Fitting a minibinder to a STAS domain from Kribbella

The surface this binder covers is made of two short helical stretches and neighbouring loops on a STAS domain-containing protein from Kribbella. It mixes hydrophobic side chains, including a tryptophan and a proline, with acidic groups and exposed backbone. The binder, 80 residues long, lays its second and third helices across it.

The target sequence: MVRVAGQVDGVTASAFETELKRVITTKLPKLVVDLRRVTVMEPAGIDVLAEAHNLAVKHGGWVRTSGAAKWLVDLIRSIGPDHYPTLAEALPAYRRAI

The starting binder: DIEELIAELARSDDAEERAFAANVGRWYRKISRPGISPERRAKLVRQLLILVRGFVESGGNPEAAQLWQALVRAFPRELQ

Here is the predicted structure of the unmutated complex.
Amino acid sequence: MVRVAGQVDGVTASAFETELKRVITTKLPKLVVDLRRVTVMEPAGIDVLAEAHNLAVKHGGWVRTSGAAKWLVDLIRSIGPDHYPTLAEALPAYRRAI
Amino acid sequence: DIEELIAELARSDDAEERAFAANVGRWYRKISRPGISPERRAKLVRQLLILVRGFVESGGNPEAAQLWQALVRAFPRELQ
């Protein structure tokens, strides 16, 4: 799980990208990005999510998102990742328990 | 005018409308930057249209609907 806070812009998107790629390639290619504390998502952040999802799929996994503002959800879904209202709903353990 | 509609949303009493306006404003400024490639601009415009439509469909307001219409008028090819 990766939590993101504040503004995802051209400066912060590079660090965001590096962290997501690191998790996908060196740990498990199945990852939830928690967006509850994101106040601004610029185009660079959307590009990072799309690229991370594609990379995860190539490694047999996925990228999911949770907690995004309602108006951002359709854009996120248009680039690959699924979206869930809460972090818990995005996790495989929650899905099995119901 | 697109910029005026964004500014009206940014002054809203509703925090979600203010956050939406802040985000749209950043996207619109990038679309308007000198030197942006036509391909990058078209991609950003299509994504901005998805963003604004999502807000209108989630219960928006008259200003958001006007913003949608202004964007469609300004960028008719990208909607397709």

Every structure and outcome here is computed, with no assay behind it. Each candidate is built from the best design so far and compared with it, and all substitutions are in the binder.

The first candidate makes L44R, L51H and E57Q in helix 3. L44 rests on the target's P43, L51 sits against its W71, L72 and L75, and E57 lies near the like charge of its D74. The candidate scores below the starting design. R44 gains a salt bridge to target D47 as the binder's R40 loses its own, and Q57 hardly reaches D74. H51 hydrogen bonds to the backbone of W71 but leaves both leucines. That lost hydrophobic packing is a plausible cost, though the substitutions are not tested separately.

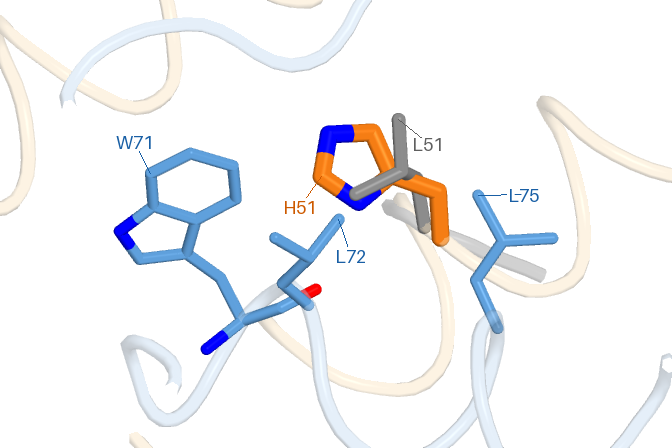
L51H beside target W71, L72 and L75, with the old side chain gray, the new one orange and target residues blue. Here and below, any dashes link polar atoms that lie close in one sampled model; only those that persist from model to model count as bonds in the text.

Next comes W27I, in helix 2. The tryptophan hydrogen bonds to the backbone of target M41 and lies against E42, P43, I46 and L75. This substitution is expected to reduce affinity. Of those partners I27 keeps only P43, probably because it is too short to span the patch, and its side chain cannot donate a hydrogen bond.

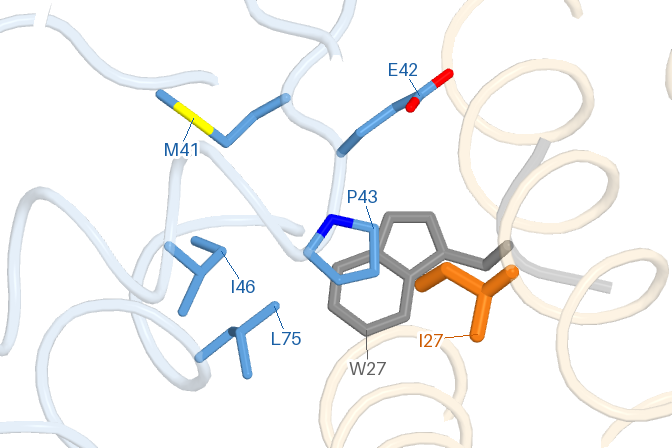
W27I with target M41, E42, P43, I46 and L75.

W27L, K30I and G54S arrive together. Besides the tryptophan, they replace K30, which touches target P43 and forms a salt bridge with E42, and G54, which only grazes target W71 and D74. Predicted binding is improved, and all three are carried forward. L27 and I30 each touch just P43, while S54 packs against W71 and hydrogen bonds to D74. The binder's N23 also gains a hydrogen bond to the backbone of target T39. Since position 27 loses contacts, the gain probably comes from I30, S54 or both.

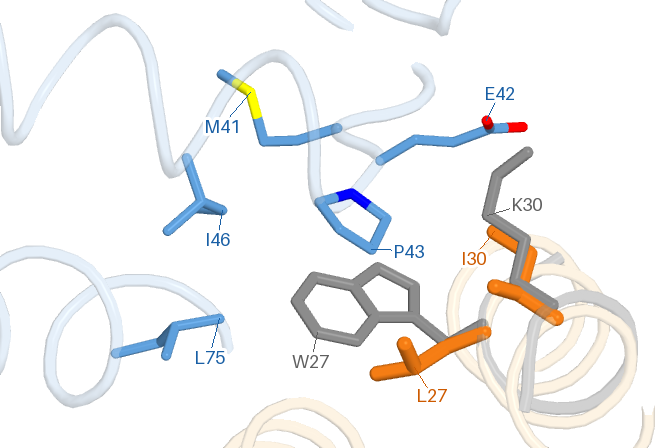
W27L and K30I with target M41, E42, P43, I46 and L75.

The following candidate combines A19Q, L51I and E57R. A19 is at the edge of contact with target W71, L51 meets W71, L72 and L75, and E57 is still near D74. The calculation shows no real preference. Q19 reaches target T39 and hydrogen bonds to W71, but I51 loses L72, R57 finds no lasting partner, and the binder's E16 slips off W71. Gains and losses may cancel.

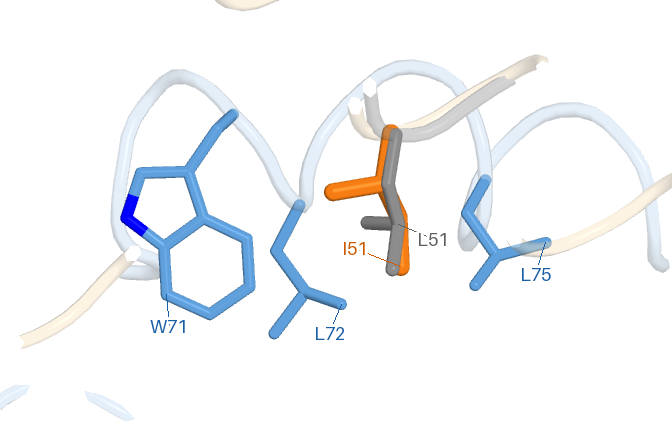
L51I with target W71, L72 and L75.

L27W then returns tryptophan to a position where leucine touches only target P43. It scores far above the best design so far and takes its place. W27 recovers the hydrogen bond to the M41 backbone and the packing on E42, I46 and L75, and the binder's I30 now reaches E42 too. The indole seems to suit this site because it offers a broad hydrophobic face and a hydrogen bond donor in one side chain. The earlier improvement apparently came in spite of W27L.

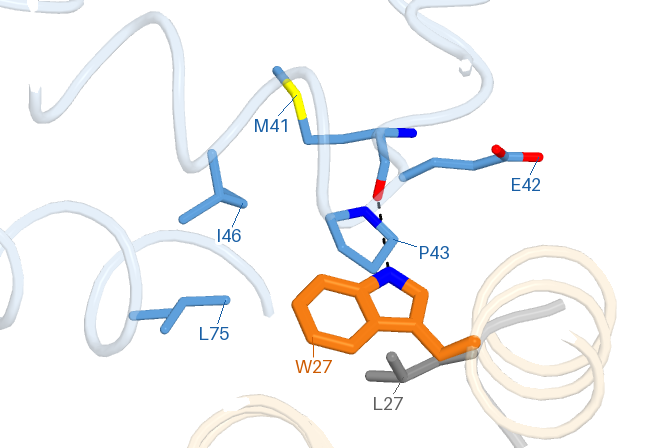
L27W with target M41, E42, P43, I46 and L75.

With W27, I30 and S54 in place, a candidate tries V56I, E57R and N61S. V56 and the loop residue N61 have no consistent contact with the target, while E57 faces its D74. Predicted binding is essentially unchanged. I56 and S61 remain out of contact, and R57 forms a salt bridge with D74. Turning repulsion into attraction brings no evident gain, perhaps because water screens the pair.

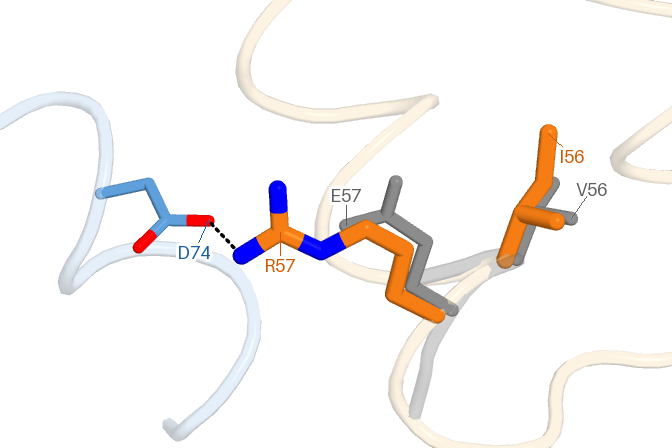
E57R and V56I, shown with target D74.

E16D, L51I and F55H all change residues that touch target W71, with E16 also touching K70 and L51 also touching L72 and L75. This candidate scores about level with the best design so far. D16 hydrogen bonds to W71, H55 still lies against it, and I51 keeps the two leucines while leaving the tryptophan. These fairly conservative replacements appear to preserve enough of the packing.

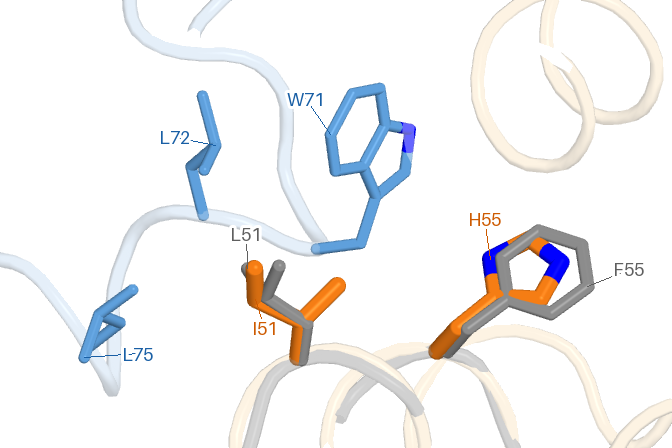
L51I and F55H with target W71, L72 and L75.

W27M puts a flexible hydrophobic chain where the indole bonds to target M41 and covers E42, P43, I46 and L75. It is strongly disfavored by the calculation. M27 holds only P43, and nearby the binder's N23 loses its bond to T39 and I30 loses E42. Methionine shows the same limited reach as isoleucine and leucine, which suggests that hydrophobicity alone is not enough here.

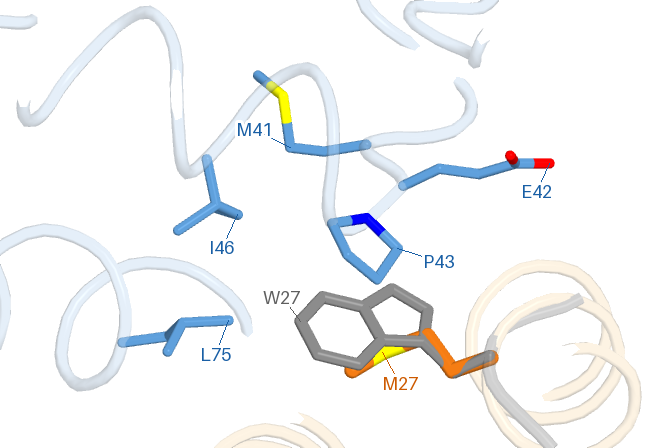
W27M with target M41, E42, P43, I46 and L75.

S58E changes a helix 3 serine that leans on target K70. No change in affinity is expected. E58 leans on the same lysine without forming a salt bridge, which may be why the opposite charge adds nothing.

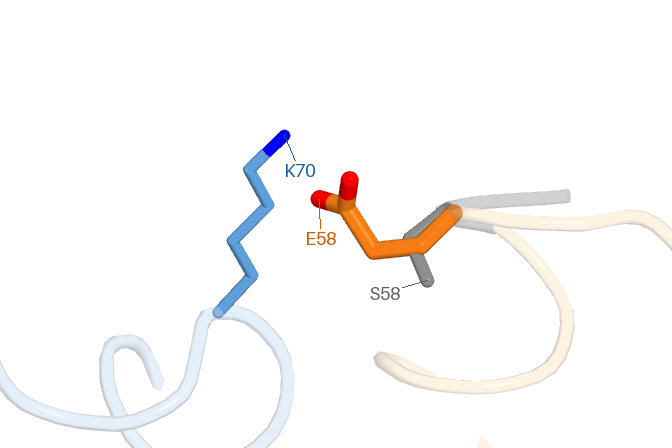
S58E next to target K70.

A19L enlarges the alanine that just brushes target W71. The calculation rates the two designs about equally. L19 packs against target T39 and W71, while the binder's S58 loses K70. As with glutamine earlier, extra contact from this position brings no clear benefit.

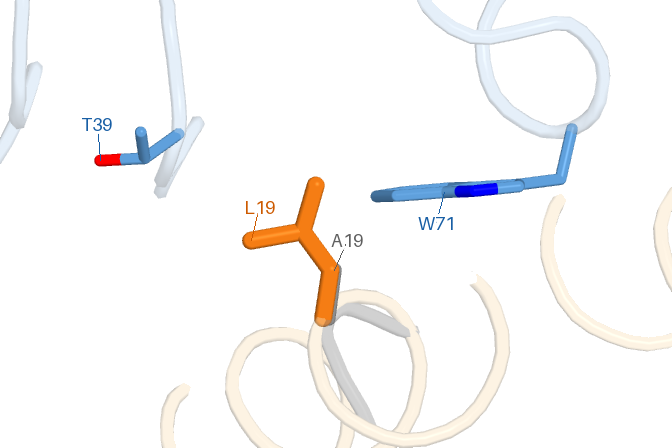
A19L with target T39 and W71.

Another candidate makes E16N, F20I and F55L. Both phenylalanines lie against target W71, and E16 touches W71 and K70. Predicted binding is reduced. I20 stays on the tryptophan, but N16 and L55 no longer hold the target, and the binder's S58 leaves K70. Thinner cover around W71 is a likely reason, though no single substitution can be blamed.

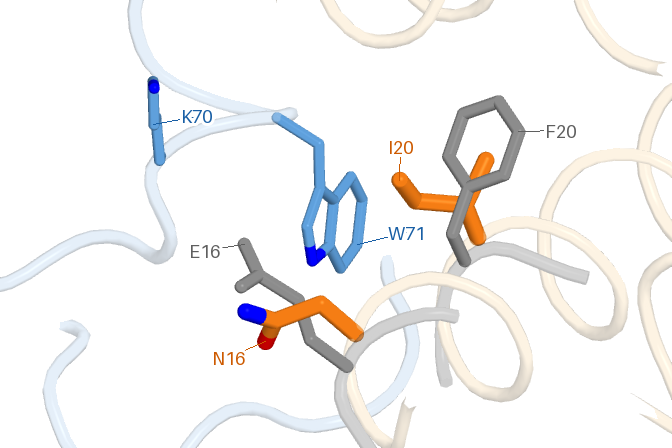
E16N and F20I with target K70 and W71.

F20T, R26Q and S58E are tested as a set. F20 touches target W71 and S58 touches K70, while R26 hydrogen bonds to target Q7, packs on V40 and E42, and forms a salt bridge with E42. The result scores far below the best design so far. T20 scarcely meets W71, Q26 keeps only its packing on E42, and the binder's L51 loses L72 and L75. E58 stays on K70 and was neutral alone, so the damage probably comes from losing the aromatic ring, the arginine or both.

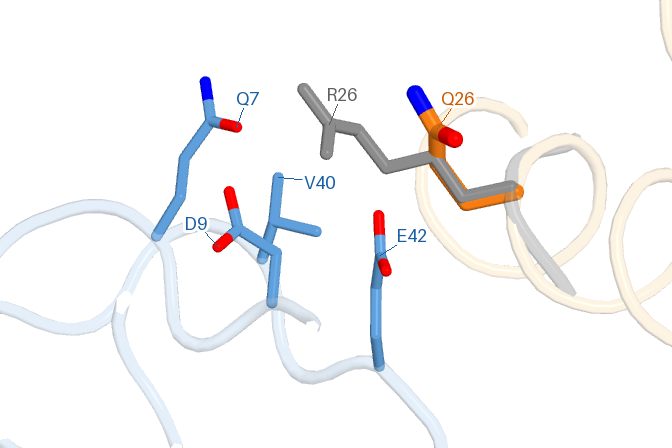
R26Q with target Q7, D9, V40 and E42.

K43E reverses the charge of a binder lysine that forms a salt bridge with target D47. Predicted binding stays about the same. E43 makes no stable contact, so this bridge seems dispensable, possibly because the binder's R40 also pairs with D47.

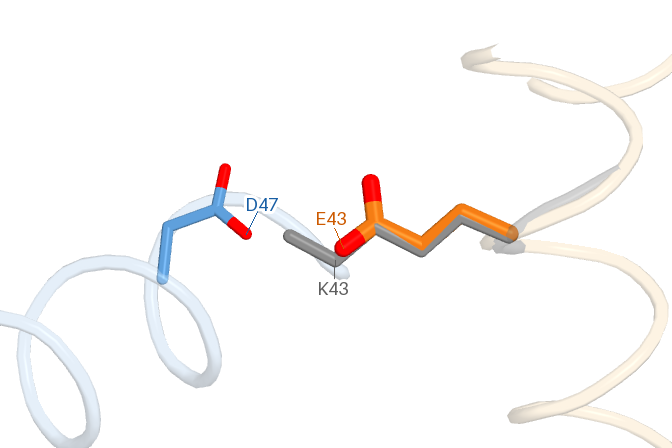
K43E near target D47.

E16D, now on its own, shortens the glutamate that touches target K70 and W71. It is neither favored nor disfavored. D16 only skims W71, and the binder's S58 loses K70, suggesting that these peripheral contacts contribute little.

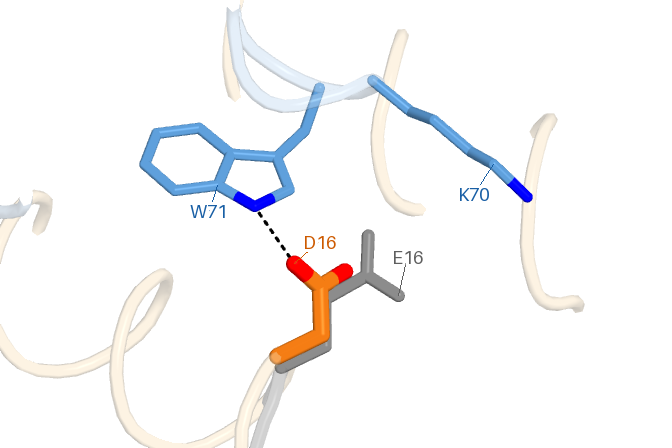
E16D with target K70 and W71.

N23D, L44M and E57Q make up the next candidate. N23 hydrogen bonds to the backbone of target T39 and M41 and touches W71, L44 rests on P43, and E57 sits near D74. The set is expected to reduce affinity sharply. The variant has no reliably predicted binding position, so its contacts cannot be read. N23D is a reasonable suspect, because aspartate lacks the amide that can donate to backbone carbonyls and adds charge to an already acidic surface, but it is not tested alone.

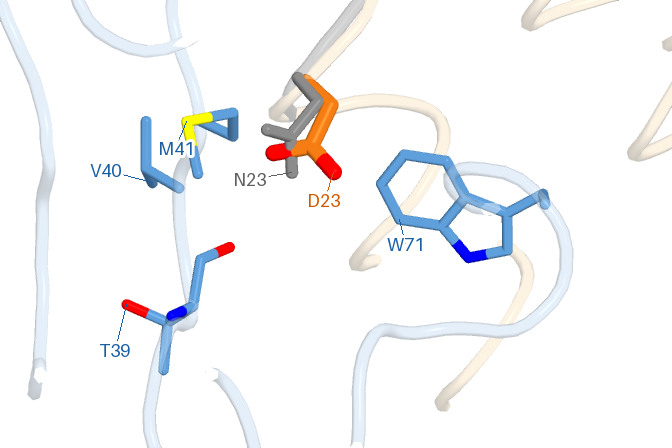
N23D, with the variant laid onto the earlier design's pose, beside target T39, V40, M41 and W71.

I30N places a polar side chain where isoleucine packs against target E42 and P43. Predicted binding falls by a large margin. N30 keeps P43 but loses E42. The position seems to want nonpolar bulk against the proline ring and the glutamate's carbon chain, which lysine's long stem could also supply in the starting design.

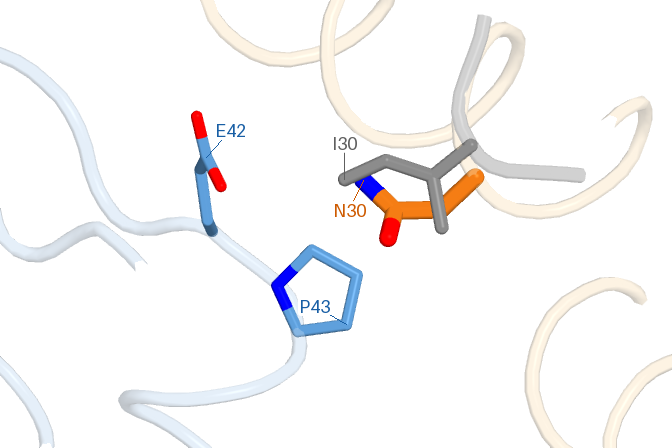
I30N with target E42 and P43.

The best design overall is the one produced by L27W. It differs from the start only by K30I and G54S, and it scores far above the start, with a confidently predicted interface.

Its sequence: DIEELIAELARSDDAEERAFAANVGRWYRIISRPGISPERRAKLVRQLLILVRSFVESGGNPEAAQLWQALVRAFPRELQ

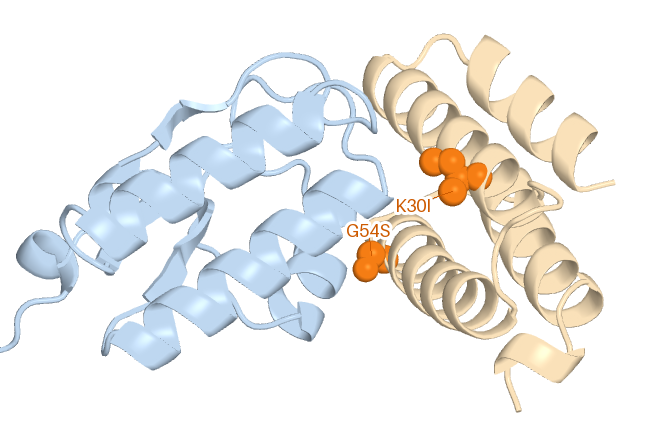
The final complex, with the target pale blue, the binder pale orange and the side chains that differ from the start as orange spheres.

The predictions favor a binder that covers the target's M41, E42, P43, I46 and L75 with tryptophan at position 27 and a hydrophobic neighbour, isoleucine, at 30. These have the clearest support, since smaller aliphatic residues at 27 and asparagine at 30 are disfavored as single substitutions.

Evidence from combined substitutions is less direct. It favors keeping the binder's N23 for hydrogen bonds to the target backbone, R26 for target Q7 and E42, and a small hydroxyl at 54 for target D74. Around target W71 and its neighbouring leucines, it favors rings at binder positions 20 and 55 and an aliphatic residue at 51. Candidates that strip this packing or put an acid at 23 score lower, so both are best avoided. Binder positions 16, 19, 43, 57 and 58 look more tolerant, and adding contacts or complementary charges there brings no predicted gain.